Nanobody variants against a DUF3052 family protein

The target is a DUF3052 family protein from Alphaproteobacteria.

Target sequence: MPTTSPTDARPQGNRAGKTGPVAANQDDPISVPQKLGFKPGMVCSVLDVPNGFRHGLPATSAAEPELILAFATDRASLGRVAARALDLYGVGGRLWFAYPKKGGPIRSDLDRDHGWEPLTQAGLLPVTQVALDGTWSALRFRLREEVPTLTRKGG

Starting nanobody sequence: EVQLVESGGGVVQPGGSLRLSCAASGFTLSKALMYWYRQAAGIERELIASIRRSGGTYYVDSVKGRFTISRDNSENTMYLQMNSLRAEDTGLYYCAADNSDAGYYSSDSLYWGQGTLVTVSS

This is the structural model for those sequences.
């Protein structure tokens, strides 16, 4: 007495049944935490996160963060958030400031080269830039004495 | 209860000087991030200077070299020395505080004073 049913297909739930247009951009294979140099176990502070931004860092409130990601929409907001971030920053930490990309949906008087006086007056230099997403770039800052420097003139 | 009270505003000629004070109560001023903001007519408040808990300072370009932020921890008071005043310095000057405990979170709340008016008559 055969009770064998026709084989039901394996779960093939990876149906690409969505008919909507595929976004023109490709997925960035490197996550925001990876771009920022996050390592599991790091204590993080994220300052002034835009509503709805998904950074992927652990939600923590910390007195001595090893990684800081601070958002600034413009020079005015940078002046405040930089003071907060510098109060938390320690030598050897990762200090990142996210700012709007040129040509993105947010107009800003910040760009890679302009508006960073709150950091440079405090003795920090920009050392690395990454794109976080289509709206935000981030700059990493380090104290001048932390940046390896070759002797230029011997004096 | 946190309170900030500004004083020292007034009318001064271009090139003159004023010293603003911000007396703090309800917290220890040296354990907070302290700010001076300025608001000219028809413009949003703008940050012009800050002093961090470490004593590190920041100034916007329009006031750097003319204004000096400082504090006196024994009086729990912050100051803004304003020299070489210009007509564009006219406005309502506010002090503001971000308590150190609040500064470790993604809170954006500041405590504000009521402001003190500075008028630089041309």
């Amino acid at each position: 007495m055969p009770t064998t049913s026709p084989t039901d297909a394996r779960p093939q739930g990876n149906r690409a049944g969505k008919t909507g247009p595929v976004a023109a951009n490709q997925d960035d294979p490197i996550s925001v935490p990876q771009k920022l140099g996050f390592k599991p176990g790091m204590v993080c502070s994220v300052l002034d996160v835009p509503n709805g931004f998904r950074h992927g860092l652990p939600a923590t409130s910390a007195a001595e963060p090893e990684l800081i990601l601070a958002f600034a929409t413009d020079r005015a907001s940078l002046g405040r958030v930089a003071a907060r971030a510098l109060d938390l920053y320690g030598v050897g930490g990762r200090l990142w400031f996210a700012y709007p990309k040129k040509g993105g949906p947010i107009r800003s008087d910040l760009d890679r080269d302009h508006g960073w006086e709150p950091l440079t007056q405090a003795g920090l230099l920009p050392v690395t830039q990454v794109a976080l997403d289509g709206t935000w770039s981030a700059l990493r800052f380090r104290l001048r004495e932390e940046v390896p420097t070759l002797t230029r003139k011997g004096g | 209860e946190v309170q900030l009270v500004e004083s020292g505003g007034g009318v001064v000629q271009p090139g003159g000087s004023l010293r603003l004070s911000c007396a703090a109560s309800g917290f220890t001023l040296s354990k907070a991030l302290m700010y001076w903001y300025r608001q000219a007519a028809g413009i949003e408040r703008e940050l012009i200077a800050s002093i961090r808990r470490s004593g590190g300072t920041y100034y916007v370009d329009s006031v750097k070299g003319r204004f000096t932020i400082s504090r006196d921890n024994s009086e729990n008071t912050m100051y803004l020395q304003m020299n070489s005043l210009r007509a564009e310095d006219t406005g309502l000057y506010y002090c503001a505080a971000d308590n150190s405990d609040a500064g470790y979170y993604s809170s954006d709340s500041l405590y504000w004073g009521q402001g003190t008016l500075v008028t630089v008559s041309s």

All structures and changes in binding here are computed predictions, not laboratory measurements.

Trial 1. With the starting nanobody as the template, what does Ser100Arg do in CDR3, where the serine has no lasting contact with the target? Result: The variant underperforms badly in silico, and no reliable binding pose emerges. One possible reason is repulsion between the new arginine and the target's nearby Arg84. The template stays as it is.

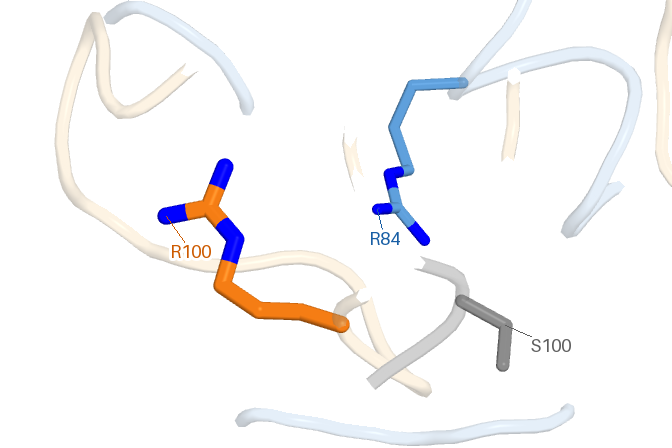
Ser100Arg near target Arg84, with the old side chain in gray, the new one in orange and the target in blue. Only one of the repeated predictions is pictured each time, with dashes for its possible hydrogen bonds; the text goes by what most predictions agree on, which may be fewer bonds.

Trial 2. The binder's Arg52, in CDR2, rests against the target's helical residues Ala83 and Leu86. How does Arg52Lys fare? Result: It underperforms the template by a wide margin in silico and cannot be placed on the target with confidence. Lysine keeps the positive charge, so charge alone does not seem to be what this site needs.

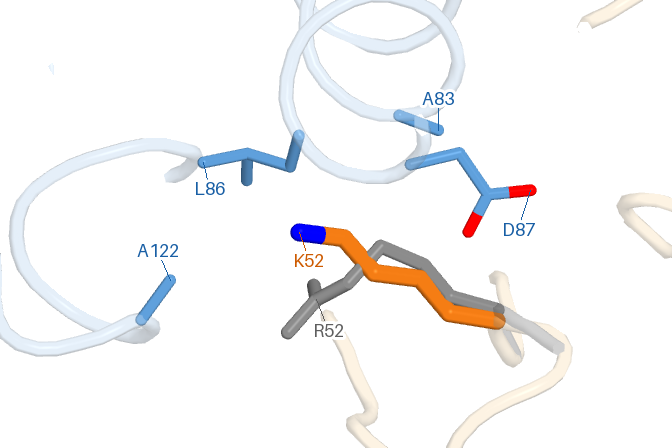
Arg52Lys laid onto the template's pose, with target Ala83, Leu86, Asp87 and Ala122.

Trial 3. What follows from Asp101Pro, at a CDR3 position that makes no consistent contact with the target? Result: This mutation outperforms the template in silico and is carried forward. The proline has no consistent contact either, but the binder's Ser106 and Ser107 gain backbone hydrogen bonds to target Arg84 and Arg80, respectively. Proline restricts the backbone and may hold the loop in a shape that suits these arginines.

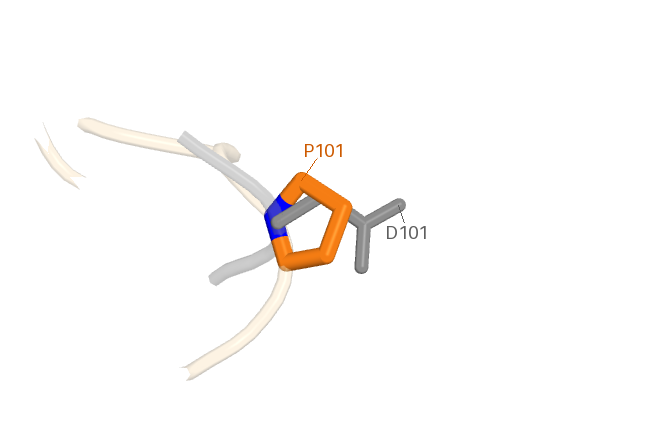
Asp101Pro, with no target residue near enough to be drawn.

Trial 4. How does Arg52Tyr compare with the new template, whose arginine lies against target Ala83 and Leu86? Result: In silico, it underperforms heavily. The tyrosine touches the same two residues, so the contacts do not explain the loss. A broad, rigid ring may fit this part of the helix less well than a flexible chain.

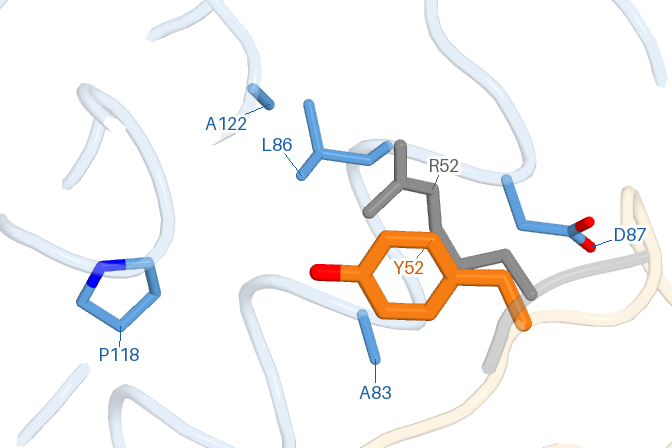
Arg52Tyr among target Ala83, Leu86, Asp87, Pro118 and Ala122.

Trial 5. In CDR1, Leu33 sits against target Ala83, Arg84 and Asp87. What is the effect of Leu33Pro? Result: The variant greatly underperforms in silico. Proline still meets Ala83 and Arg84 but no longer reaches Asp87. Although the binder's Tyr35, Arg52 and Arg53 pick up contacts, Arg53 loses its salt bridge to target Asp87, and CDR3 loses backbone hydrogen bonds to target Ser61 and Arg84. The shorter, constrained residue probably changes how the neighboring loops sit.

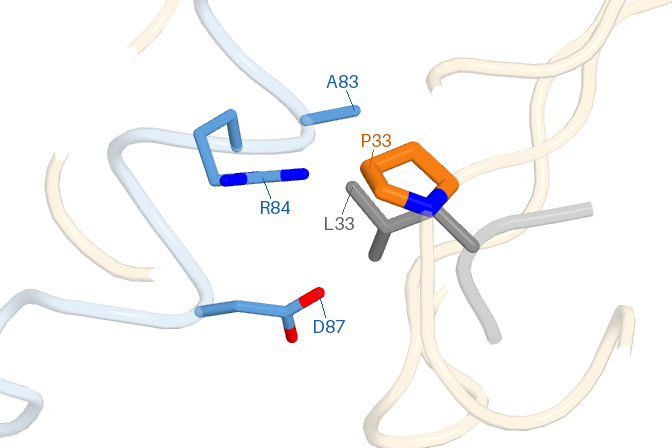
Leu33Pro beside target Ala83, Arg84 and Asp87.

Trial 6. What happens when Arg52His replaces the binder arginine that leans on target Ala83 and Leu86? Result: It underperforms severely in silico, with no dependable pose. Histidine's short, polar ring is plausibly a poor partner for those two nonpolar side chains.

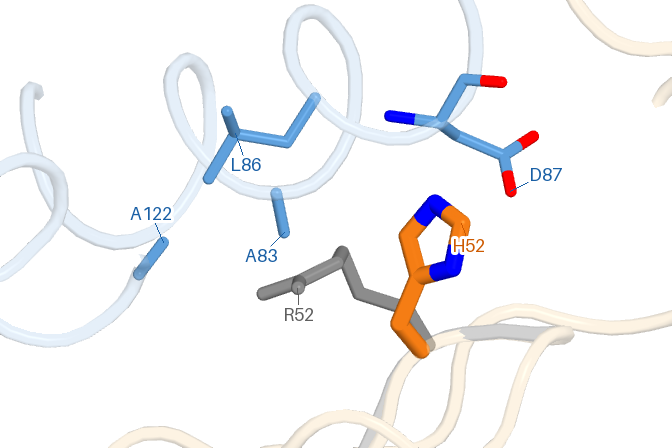
Arg52His overlaid on the template's pose, near target Ala83, Leu86, Asp87 and Ala122.

Trial 7. The binder's Arg53, in CDR2, lies against target Asp87 and forms a salt bridge with it, while Ala102, in CDR3, only grazes target Ala62, Ala63, Asp87 and Leu88. What do Arg53Pro and Ala102Val do together? Result: The pair underperforms by a large margin in silico. Val102 settles against Ala62 and Leu88, and Pro53 still touches Asp87, but the salt bridge is gone, as are some CDR3 contacts with target Ser61 and Arg84. Losing the charge pair is a likely cost, though neither mutation is tested alone.

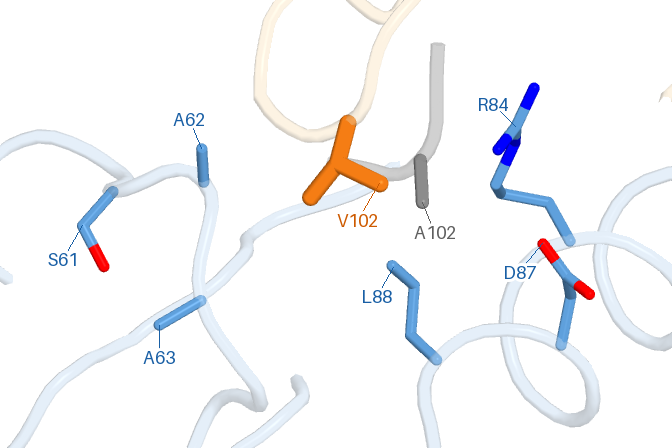
Ala102Val with target Ser61, Ala62, Ala63, Arg84, Asp87 and Leu88.

Trial 8. Gly103, in CDR3, makes a backbone hydrogen bond to Ser61 in a target loop. How does Gly103Val perform? Result: It underperforms in silico. The valine loses that bond and only brushes target Ser45, Leu47 and Leu88, and some of the binder's contacts with target Arg84 and Asp87 also drop away. The loop may need glycine's small size or backbone freedom here.

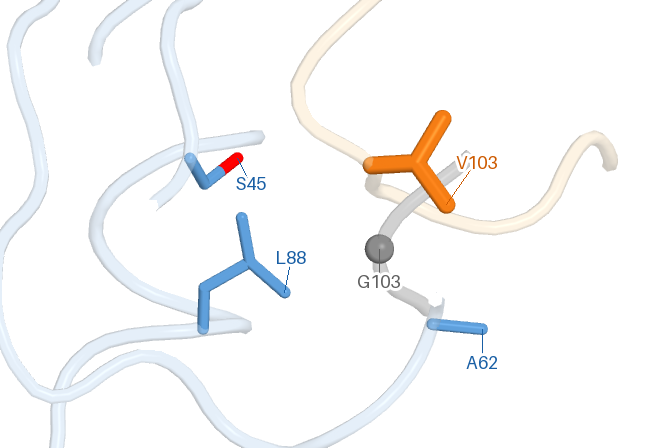
Gly103Val near target Ser45, Ala62 and Leu88.

Trial 9. What does Tyr105Glu do in CDR3, where the tyrosine lies across target Arg84, Asp87 and Leu88 and hydrogen-bonds to Asp87? Result: The mutation underperforms the template in silico. Glutamate makes only glancing contact with target Val46, Leu47, Asp48 and Arg84. Elsewhere, backbone hydrogen bonds rearrange, and the binder's Leu33 and Tyr104 lose their packing against target Asp87 and Ser61, respectively. This patch seems to prefer an aromatic face, and a negative charge may also be unwelcome near Asp87.

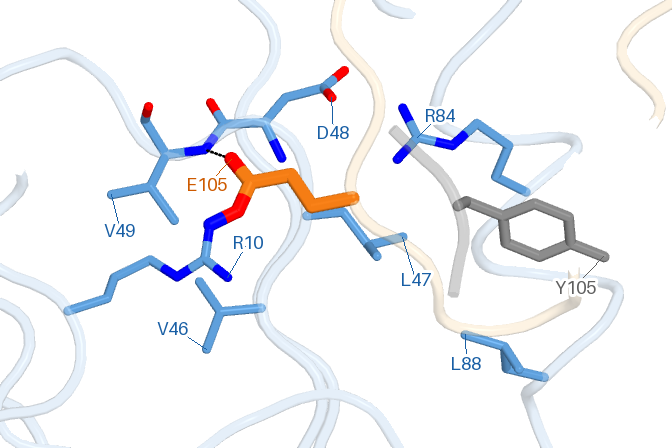
Tyr105Glu with target residues including Val46, Leu47, Asp48, Arg84 and Leu88.

Trial 10. The binder's Arg52 touches target Ala83 and Leu86, and its Tyr105 covers target Arg84, Asp87 and Leu88. How do Arg52Ile and Tyr105Trp fare in combination? Result: The variant outperforms in silico and becomes the template. Ile52 keeps both of arginine's contacts and adds Asp87. Trp105 covers the same residues as tyrosine without its hydrogen bond to Asp87, while binder Arg53 gains a backbone hydrogen bond to that aspartate. Better nonpolar packing is a plausible cause, but this trial cannot divide the credit.

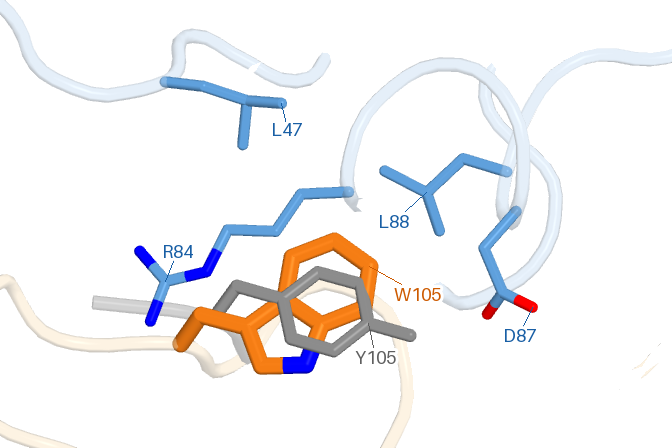
Tyr105Trp beside target Leu47, Arg84, Asp87 and Leu88.

Trial 11. In CDR3, Asp98 forms a salt bridge with target Arg84, and Ser109 hydrogen-bonds to the same arginine. What comes of Asp98Leu with Ser109Asn? Result: In silico, the pair underperforms drastically and yields no trustworthy pose. Leucine cannot balance the arginine's charge, which is a likely cause, although the change at 109 may contribute.

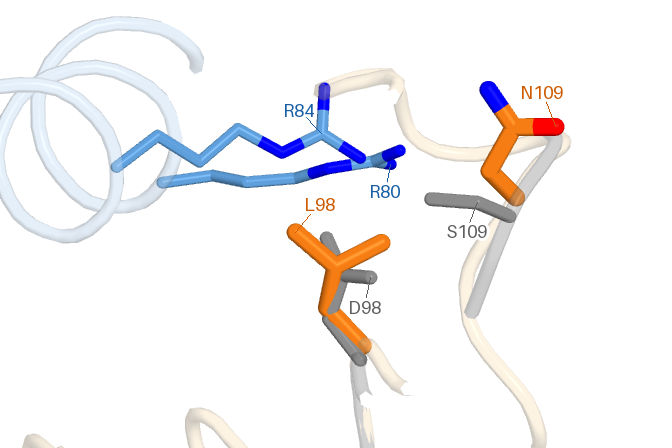
Asp98Leu and Ser109Asn laid onto the template's pose, with target Arg80 and Arg84.

Trial 12. Thr57, in CDR2, lightly touches target Gln121, and the binder's Asp98 pairs with target Arg84. What is the effect of Thr57His with Asp98Trp? Result: This variant strongly underperforms in silico, and its position on the target is uncertain. It shares the loss of Asp98 with the previous variant, which suggests that the salt bridge matters, though each carries a second mutation.

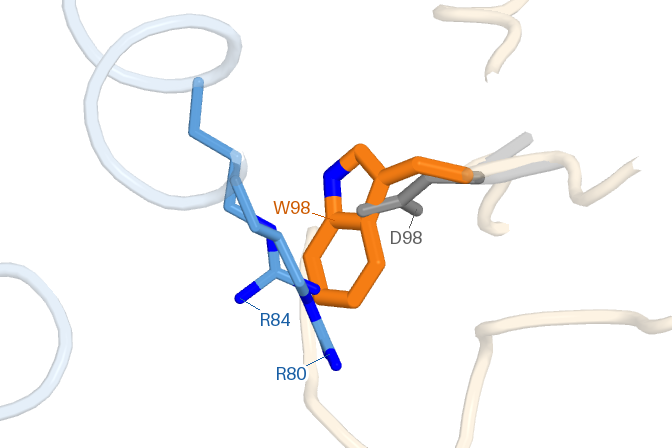
Asp98Trp superimposed on the template's pose, near target Arg80 and Arg84.

Trial 13. The template's Ile52 sits against target Ala83, Leu86 and Asp87. What happens with Ile52Arg, which returns to the starting residue while keeping binder Trp105? Result: It underperforms by a wide margin in silico. Arginine retains Ala83 and Leu86 but not Asp87, and binder Ser106 loses its backbone hydrogen bond to target Arg84. Taken with the lysine, tyrosine and histidine variants, this suggests that a compact aliphatic side chain suits this largely nonpolar spot best.

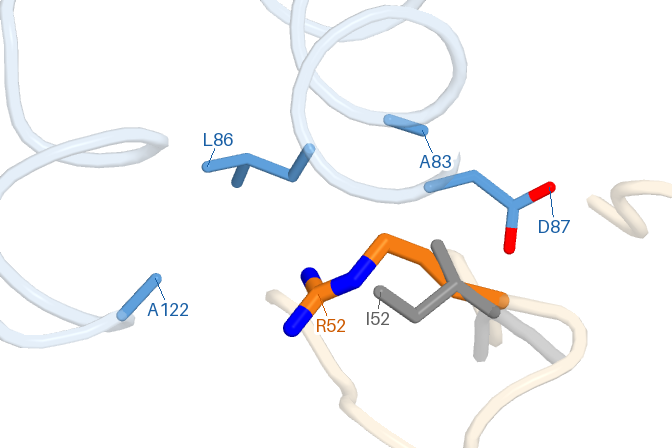
Ile52Arg with target Ala83, Leu86, Asp87 and Ala122.

Trial 14. The template's Trp105 lies over target Arg84, Asp87 and Leu88. What happens with Trp105Tyr, which returns to the starting residue while keeping binder Ile52? Result: The variant performs about the same in silico, and the template keeps tryptophan. Tyrosine rests on Arg84 and Leu88 and hydrogen-bonds to Asp87, which in turn loses its contact with Ile52 and its backbone hydrogen bond with binder Arg53. Either ring appears to serve, pointing to Arg52Ile as the main source of the gain in trial 10.

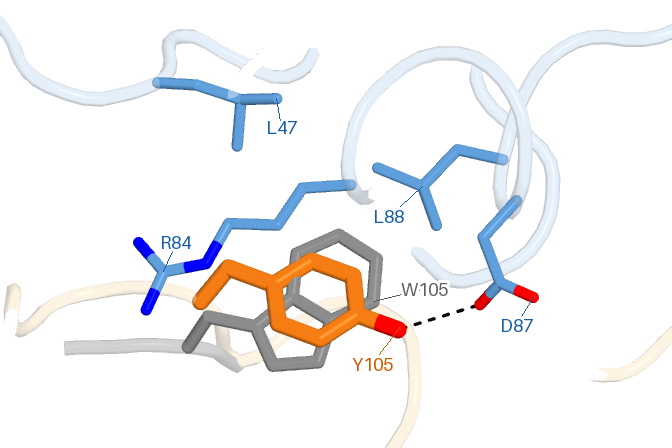
Trp105Tyr beside target Leu47, Arg84, Asp87 and Leu88.

Trial 15. The binder's Gly103 and Tyr104 both hydrogen-bond to target Ser61, and the tyrosine also leans against it. How do Gly103Ser and Tyr104Ser perform together? Result: They underperform in silico. The pose shifts, leaving Ser103 and Ser104 just skimming target Leu47 and Val46, respectively, and binder Trp105 parts from target Leu88. The hold on Ser61 probably helps position CDR3, but either mutation could be responsible for its loss.

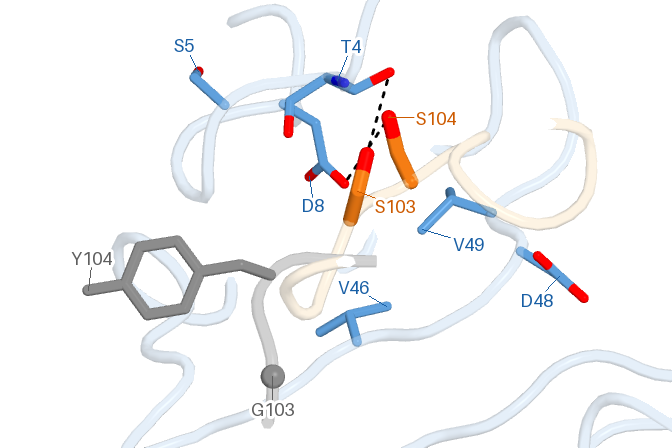
Gly103Ser and Tyr104Ser, with the template laid onto the new pose, near target residues including Val46, Asp48 and Val49.

Trial 16. What does Leu33Tyr do in CDR1, where the template's leucine touches target Arg84 and Asp87? Result: It underperforms severely in silico, and no convincing pose is found. Tyrosine may be too bulky for the space against the helix. Since proline also fares poorly, the position seems to favor leucine's size and shape.

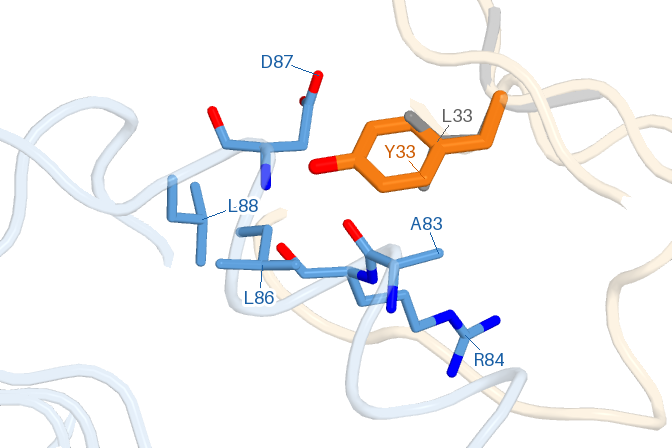
Leu33Tyr overlaid on the template's pose, with target Ala83, Arg84, Leu86, Asp87 and Leu88.

Trial 17. In CDR3, Gly103 makes a backbone hydrogen bond to target Ser61, and Leu110 rests on target Arg80. What follows from Gly103Asn with Leu110Trp? Result: The pair greatly underperforms the template in silico. Asn103 touches Ser61 and hydrogen-bonds to the backbone of target Thr60, and Trp110 still meets Arg80. However, the pose shifts: binder Trp105 comes away from target Arg84 and Leu88, and binder Ser106 loses its backbone hydrogen bond to Arg84. Added bulk at either position may displace the loop, at a cost the new contacts do not repay.

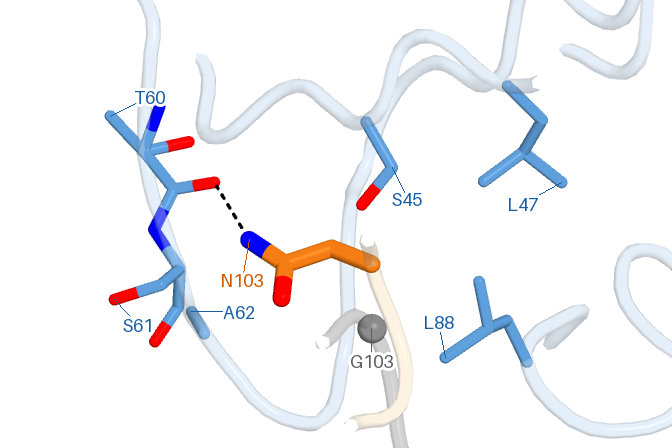
Gly103Asn among target residues including Thr60, Ser61 and Ala62.

The best design overall is the template from trial 10, which carries Arg52Ile, Asp101Pro and Tyr105Trp. It far outperforms the starting nanobody in silico, and its interface is predicted with confidence.

Final sequence: EVQLVESGGGVVQPGGSLRLSCAASGFTLSKALMYWYRQAAGIERELIASIIRSGGTYYVDSVKGRFTISRDNSENTMYLQMNSLRAEDTGLYYCAADNSPAGYWSSDSLYWGQGTLVTVSS

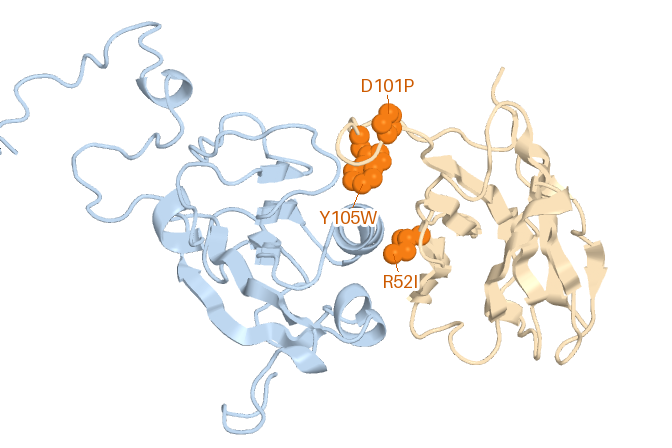
The final complex, with the target in pale blue, the binder in pale orange and the side chains from Arg52Ile, Asp101Pro and Tyr105Trp as orange spheres.

The predictions favor a binder that covers the target's helical surface from Gly79 to Leu88 with nonpolar side chains while pairing its charges. On the binder, that means a compact aliphatic residue such as isoleucine at 52, leucine at 33, and either tyrosine or tryptophan at 105. They also favor keeping binder Asp98 opposite target Arg84 and binder Arg53 opposite target Asp87, although that evidence comes from paired mutations.

In CDR3, proline at 101 appears to help through loop shape, while Gly103 and Tyr104 hold target Ser61. The binder's Tyr35, Leu47 and Leu110 complete the modelled contact with the main helix, and its Tyr58, Tyr59 and Lys64 meet a second helical patch around target Gln121, but none of these six is tested alone.

The predictions argue against charged or ring-bearing side chains at binder position 52, proline or tyrosine at 33, arginine at 100, glutamate at 105 and larger residues in place of Gly103. New contacts at the edge are not expected to make up for a weaker hold on the target's Arg84 and Asp87.